# Side-chain changes in a nanobody against Sjogrens syndrome scleroderma autoantigen 1

The target is Sjogrens syndrome scleroderma autoantigen 1 from Candidatus Hadarchaeia.

Target sequence: MKEKKLSKITGMLLAGGKMLGMHCTTCMGPLFEYQGKIVCAVCGEKTKPAKTETEVTQLKKVKEALHAKLDSLAEQLAKETDQTKTPELLENIKSTLEVLKKLDEG

Starting nanobody, numbered sequentially along the chain: QVQLQESGGGLVQAGGSLRLSCVASGRTSSDDLMVWFRQAPGKERKFVAAILDGYALYAESVKGRFTISRDNAKNTVHLQMNSLKPEDTAVYYCHSLLSDSNDHYWGKGTQVTVSS

Predicted complex (target, then binder):
């Protein structure tokens, strides 16, 4: 951690900021709760709330479900003998991957 | 509008490796789903692997042996095939499903033959 970043983090703690279990999506530094607001010690006040621990857990479960769906679709496609179903299965795979990509982008 | 050209097939002994390439030309995007299929003699065309952006998906029969990758600068998708087995013998087809239109395109295929 660069000396300037450490000084800002230390300053926030001394001012009474409470370190959250979340990180700033811009600089990857720790987020704080200070005076009722969510603040990055380096980047300043955030206009969008950071994800809560419950939201992170729900997002992980959704991603796991999407990966399970992808595995099922791949197995169906690998075993499918009716060629007329191939386009639909591929479109489902594409759509599922697009959702997974969007969730990973935030 | 989209043309797909496969290359890199050939004859190889069991346990060997091959690297297939599929060059896409025309209206393409890194968001297109790119897929490898294969068709063994007398059998239906079967899914092998797919890639969208950096996300890859594999048939169970090839997991750990085959790797799909994409070079966006060259509009080329690769299939690295390691630990080849005689049952991998097939014509391998490149397939594109366009992100914006759901249009489907097929290549002409490249023959892979794995001898025992």
């Amino acid at each position: 951690m660069k000396e300037k970043k450490l000084s800002k983090i230390t300053g926030m703690l001394l001012a009474g900021g409470k370190m959250l279990g979340m990180h700033c999506t811009t600089c990857m530094g720790p987020l704080f709760e200070y005076q009722g607001k969510i603040v990055c010690a380096v980047c300043g006040e955030k206009t969008k709330p950071a994800k809560t621990e419950t939201e992170v857990t729900q997002l992980k479960k959704v991603k796991e479900a999407l990966h399970a769906k992808l595995d099922s679709l791949a197995e169906q496609l690998a075993k499918e003998t009716d060629q007329t179903k191939t386009p639909e299965l591929l479109e489902n795979i594409k759509s599922t991957l697009e959702v997974l990509k969007k969730l990973d982008e935030g | 509008q989209v043309q797909l050209q496969e290359s890199g097939g050939g004859l190889v002994q069991a346990g060997g490796s091959l690297r297939l390439s599929c060059v896409a030309s025309g209206r393409t995007s890194s968001d297109d789903l790119m897929v490898w299929f294969r068709q063994a003699p007398g059998k239906e065309r079967k899914f092998v692997a797919a890639i969208l952006d950096g996300y890859a998906l594999y048939a169970e029969s090839v997991k750990g042996r085959f790797t799909i990758s994409r070079d966006n600068a060259k509009n080329t998708v690769h299939l690295q095939m390691n630990s080849l087995k005689p049952e991998d013998t097939a014509v391998y087809y490149c397939h594109s499903l366009l992100s914006d239109s759901n249009d489907h395109y097929w290549g002409k295929g490249t023959q892979v033959t794995v001898s025992s």

All structures and binding outcomes described here are computed, and none is measured.

## CDR2 and the target's helical surface

The first round makes the changes L52->V/D53->G, which are predicted to destabilize the complex greatly. In the starting binder, L52 rests against target K94 and L97, while D53 forms a salt bridge with target K101. The variant cannot be placed reliably on the target. A shorter hydrophobic side chain and a missing charge could both contribute, but their effects are not separated. The starting design remains the incumbent, the best design so far.

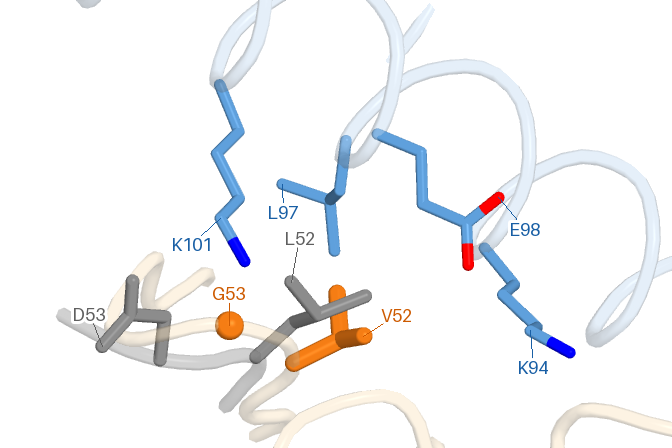
Binder L52->V/D53->G beside target K94, L97, E98 and K101, with old side chains in gray, new ones in orange and target residues in blue. The close-ups each come from a single predicted structure, whose polar contacts are dashed; only those that persist from model to model count as bonds in the text.

The change L57->F is computed to be unfavorable for binding. The leucine touches target L70, A74 and I93, and the phenylalanine exchanges I93 for target L97. Elsewhere, binder L52 shifts from target K94 to E98, and binder S99 and N102 lose their hydrogen bonds to K94. The ring may therefore disturb how the other loops sit, and it is not kept.

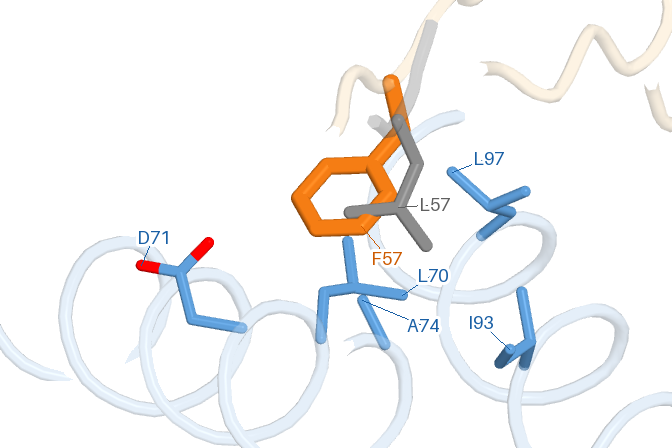
Binder L57->F with target L70, D71, A74, I93 and L97.

## CDR1 and CDR3 around target L90

The variant L97->S, in the binder's CDR3, shows a loss of predicted affinity. The leucine lies against target L90, E91 and K94. Serine instead hydrogen-bonds to E91 and K94 but no longer reaches L90, and binder N102 loses its contacts. The new polar interactions apparently do not compensate for the lost packing and the rearranged loop.

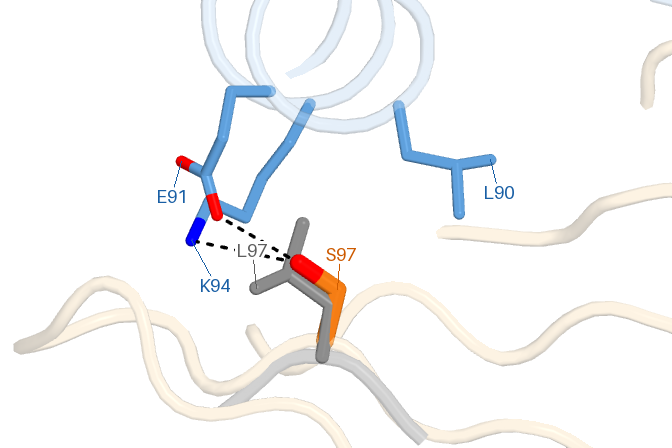
Binder L97->S with target L90, E91 and K94.

Applied to CDR1, V35->L is predicted to be highly detrimental to binding. The valine contacts target L90, and with leucine no dependable bound arrangement emerges. Since both side chains are hydrophobic, size or shape is the likely difficulty: there may be little room for an extra carbon.

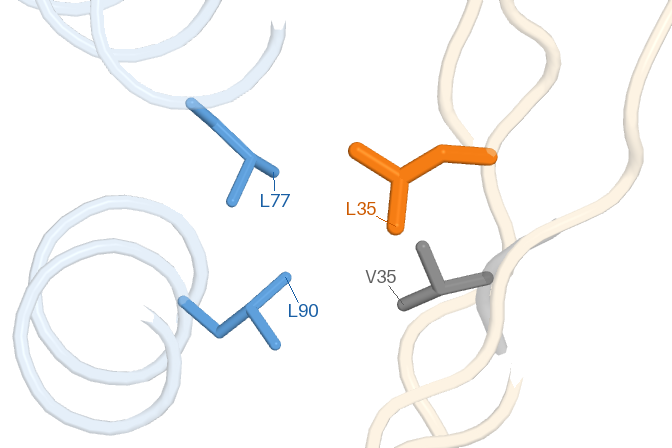
Binder V35->L with target L77 and L90.

Carrying L97->F, the nanobody is expected to bind more weakly than the incumbent. Its placement is uncertain, so it is unclear whether the ring preserves any of the leucine's contacts with target L90, E91 and K94. Taken with the serine result, this suggests that the position needs a particular fit as well as hydrophobicity.

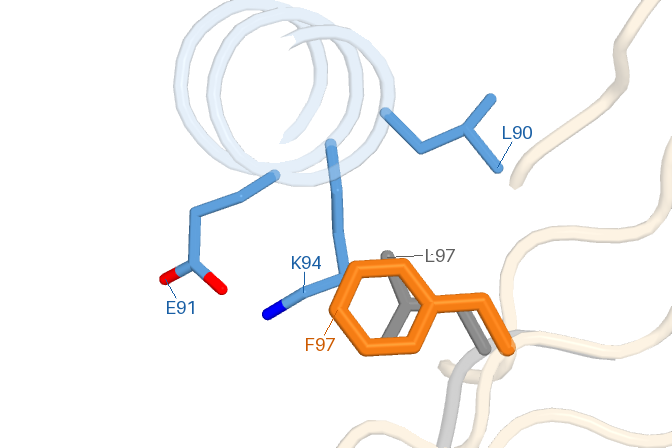
Binder L97->F with target L90, E91 and K94.

In the next round, H104->N destabilizes the modelled complex. This CDR3 histidine sits against target P87 and L90 and hydrogen-bonds to target E91, whereas asparagine makes no persistent contact. Although an amide can also form hydrogen bonds, it probably lacks the reach and packing surface of the imidazole ring.

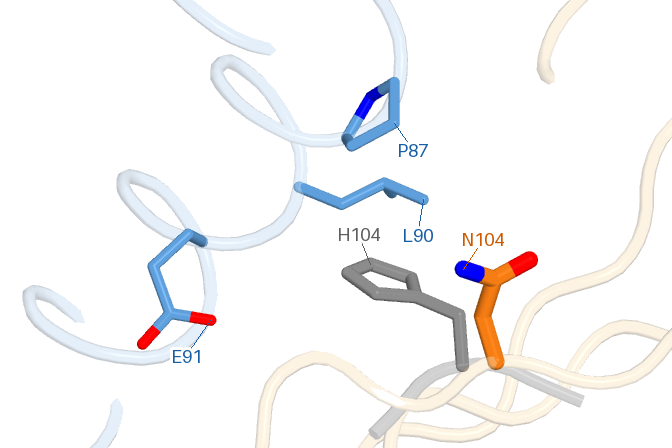
Binder H104->N with target P87, L90 and E91.

The change L33->I is computed to be strongly unfavorable. In the incumbent, this CDR1 leucine nestles among target L90, I93 and K94, while the variant yields no trustworthy complex. Isoleucine has the same composition but branches closer to the backbone, so the result points to a strict requirement for shape, either against the target or within the binder.

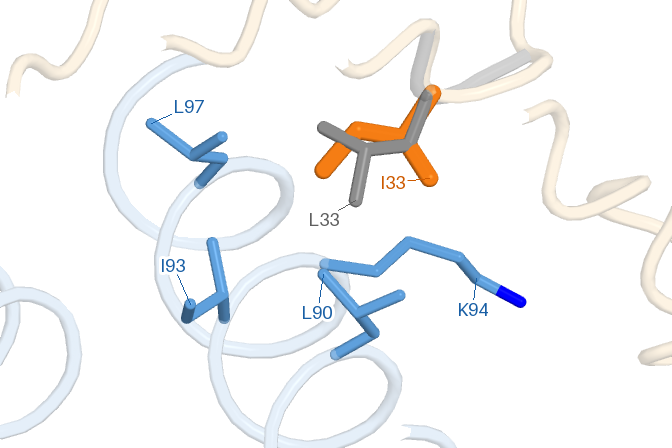
Binder L33->I with target L90, I93, K94 and L97.

## Hydrogen bonds from CDR2 and CDR3

The variant Y55->W/L97->Q shows a large loss of predicted affinity. Binder Y55 lies along target L100, K101 and D104 and hydrogen-bonds to D104, while binder L97 covers target L90, E91 and K94. Tryptophan lacks the tyrosine hydroxyl, and glutamine brings a polar group into a packing position. Both are plausible costs, but the variant has no reliable bound structure and neither change is tested alone.

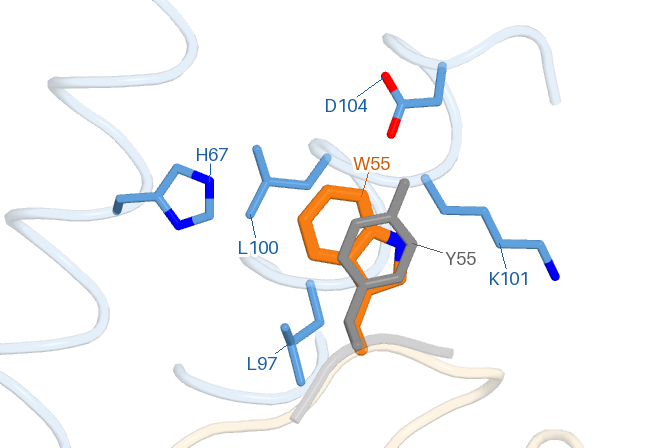
Binder Y55->W with target H67, L97, L100, K101 and D104.

Introduced into CDR3, N102->V is predicted to be detrimental to binding. The asparagine leans on target E91 and hydrogen-bonds to target K94, but valine only grazes E91. Its nonpolar side chain cannot accept a hydrogen bond from lysine, which probably makes it a poor match for this charged patch.

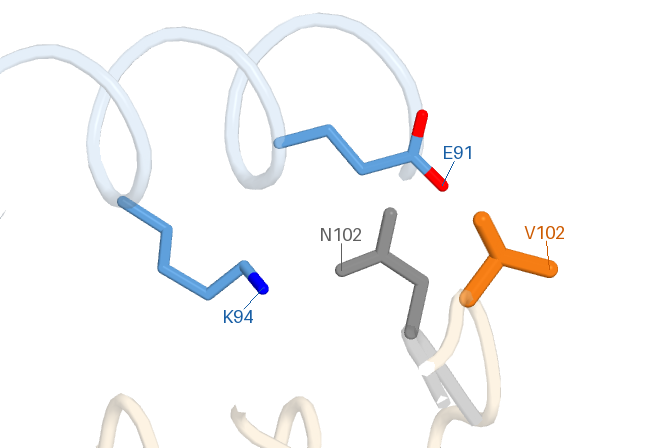
Binder N102->V with target E91 and K94.

With H104->Y, the design is expected to be a weaker binder than the incumbent. The histidine's contacts with target P87, L90 and E91 cannot be compared with the tyrosine's, because the variant's position is unresolved. As both a smaller amide and a larger ring fare worse, histidine seems to offer a useful combination of size and polarity.

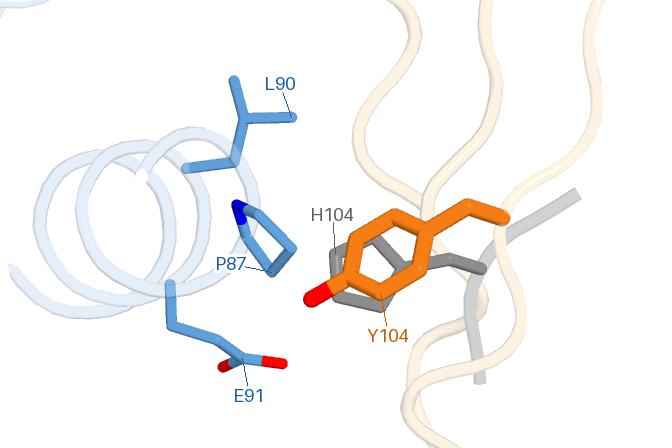
Binder H104->Y with target P87, L90 and E91.

The change S99->A is predicted to stabilize the complex. Both residues hydrogen-bond to target K94 through the binder's backbone, so the interaction does not need the serine hydroxyl. The contacts do not explain the improvement, although alanine might favor the bound conformation of CDR3. This variant becomes the incumbent, and A99 is carried forward.

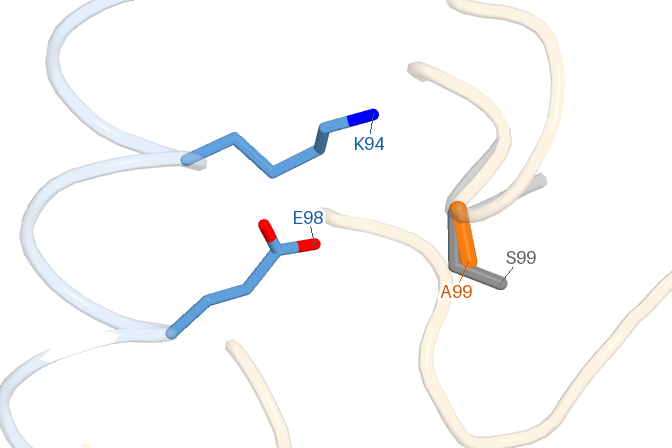
Binder S99->A with target K94 and E98.

## CDR2 between target L70 and K101

On this background, D53->P is computed to be strongly unfavorable. The aspartate pairs with target K101, and the proline variant has no well-defined binding mode. Proline removes the charge and restricts the backbone. The earlier glycine variant also lacks this charge, which is consistent with an important salt bridge, though either substitution could also alter the loop.

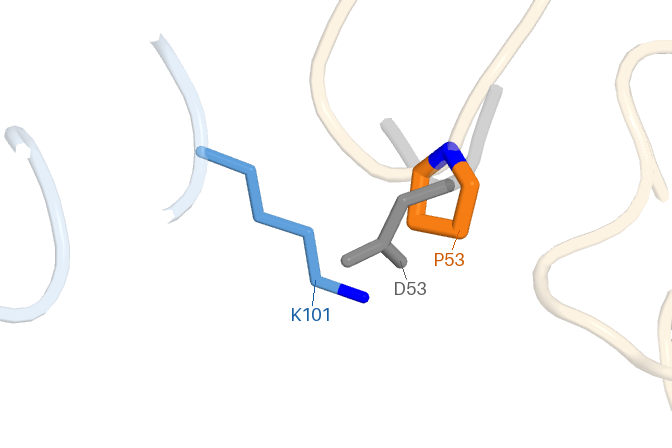
Binder D53->P with target K101.

The variant L57->W suffers a large drop in predicted affinity. Leucine fits against target L70, A74 and I93, whereas tryptophan gives no credible placement. Phenylalanine carries a penalty here and the bulkier tryptophan a greater one, suggesting that this hydrophobic site has limited space.

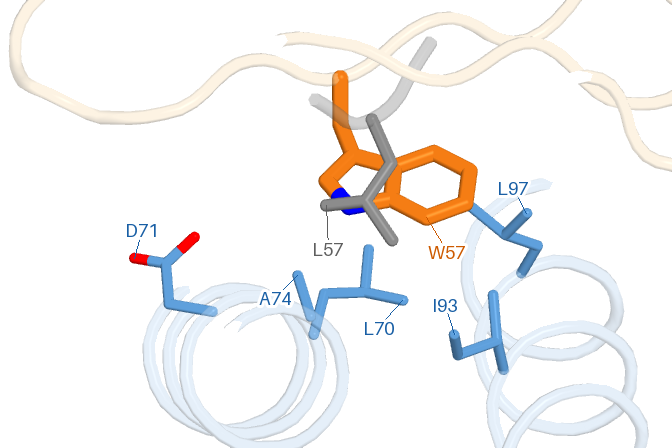
Binder L57->W with target L70, D71, A74, I93 and L97.

Applied together, L52->M/G54->I are predicted to be beneficial for binding. Where leucine touches target K94 and L97, methionine lies along target L97, E98 and K101. Its flexible chain may suit the aliphatic portions of those charged residues. Binder F47 also gains contact with target A78, while binder L57 loses target A74. Position 54 has no lasting target contact before or after, but isoleucine could restrain the loop, so the credit belongs to the pair. Both changes enter the incumbent.

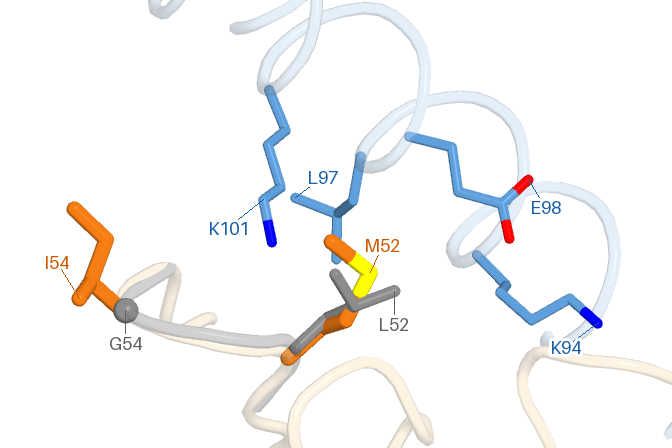
Binder L52->M/G54->I with target K94, L97, E98 and K101.

## The periphery and center of the interface

Carrying S30->I in CDR1, the nanobody is expected to bind more strongly than the incumbent. Neither serine nor isoleucine makes a sustained contact with the target, so the gain has no direct explanation at the interface. An effect on loop conformation is possible. The change is retained alongside M52, I54 and A99.

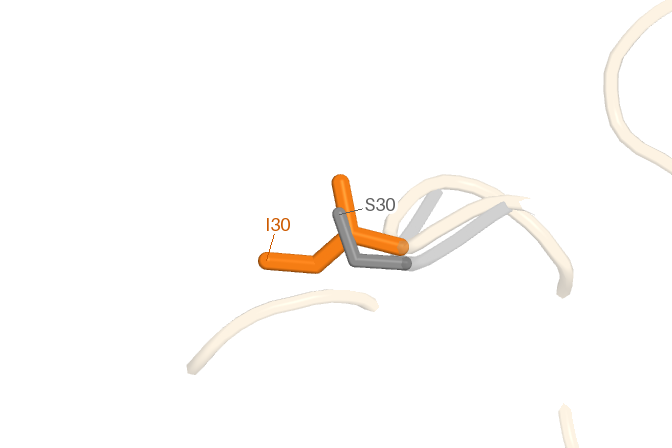
Binder S30->I, with no target residue close enough to be drawn.

The changes M52->D/H95->R greatly destabilize the modelled complex. Aspartate keeps contact with target L97 and forms a salt bridge with K101, but gives up methionine's packing against target E98 and K101. Arginine, like the CDR3 histidine it replaces, touches target L90. Although binder I54 now reaches target K101, binder L33 loses its hold on target L90, I93 and K94. That lost packing may outweigh the added charge pair. Either change could be responsible, and neither is kept.

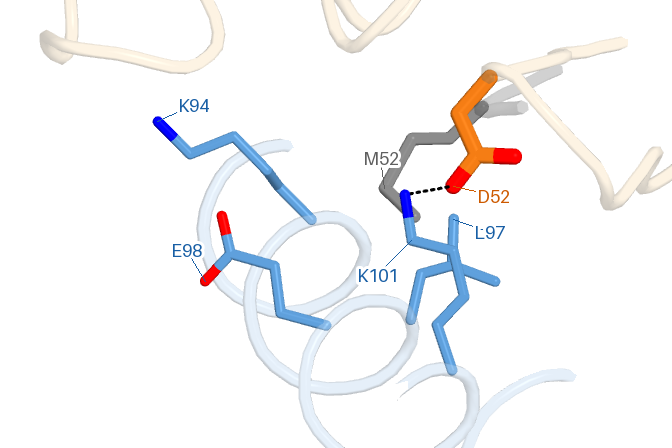
Binder M52->D with target K94, L97, E98 and K101.

The change S101->T has essentially no effect on predicted binding. Neither residue at this CDR3 position engages the target consistently, and an added methyl group away from the contact surface is plausibly easy to accommodate. The incumbent keeps its serine.

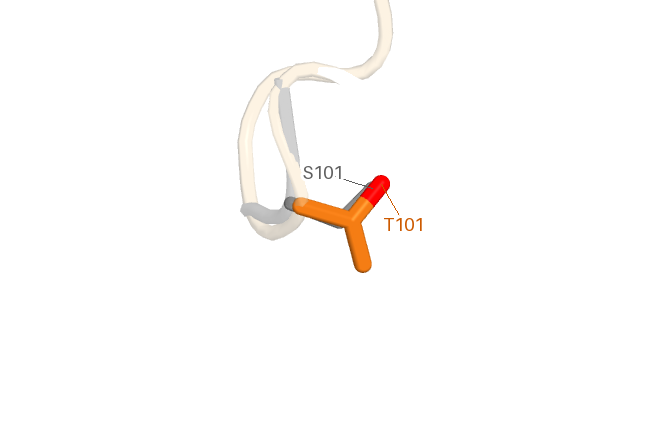
Binder S101->T, with no target residue near enough to be shown.

## The interface as a whole

The best design overall carries S30->I/L52->M/G54->I/S99->A. It is predicted to bind far better than the starting nanobody, and its interface is modelled with confidence.

Final sequence: QVQLQESGGGLVQAGGSLRLSCVASGRTSIDDLMVWFRQAPGKERKFVAAIMDIYALYAESVKGRFTISRDNAKNTVHLQMNSLKPEDTAVYYCHSLLADSNDHYWGKGTQVTVSS

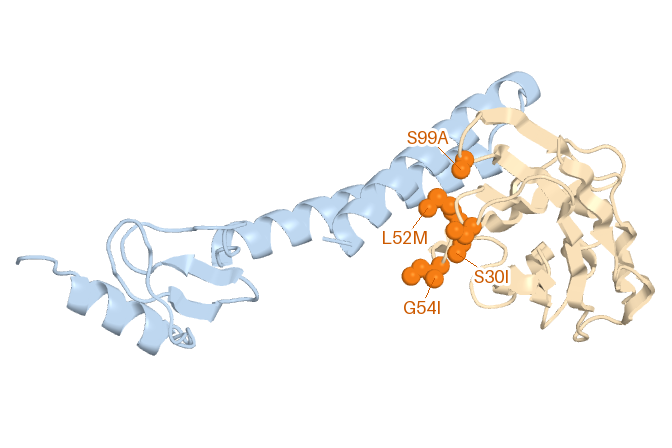
The whole final complex, with the target in pale blue, the binder in pale orange and side chains that differ from the start as orange spheres.

The predictions favor closely fitted hydrophobic side chains against the target's helices. Around target L90, the preferred binder residues are L33, V35 and L97, while binder L57 meets target L70 and I93. Binder H95 also touches target L90, and the framework residues F37 and F47 extend the packing across target L77. These last residues are not tested individually, so their importance is inferred from their contacts.

Along the charged part of the target, the predictions favor keeping specific polar partners: binder D53 for target K101, binder N102 for target K94, and binder H104 for target E91. Binder Y55 hydrogen-bonds to target D104 and binder D31 pairs with target K101, although the former is changed only in combination and the latter not at all. The backbone of binder L98 and A99 also holds target K94, with alanine preferred to serine at position 99. Binder M52 and I54 are favored as a pair, and I30 helps without any evident contact.

The computed results argue against aromatic rings at binder positions 57 and 97, altered size or branching at 33 and 35, and exchanging established packing for new polar contacts. They also disfavor proline at binder position 53, valine at 102, and asparagine or tyrosine at 104. What they favor is a binder that preserves its aliphatic core and the polar contacts around it, with refinement confined to the neighboring loop positions.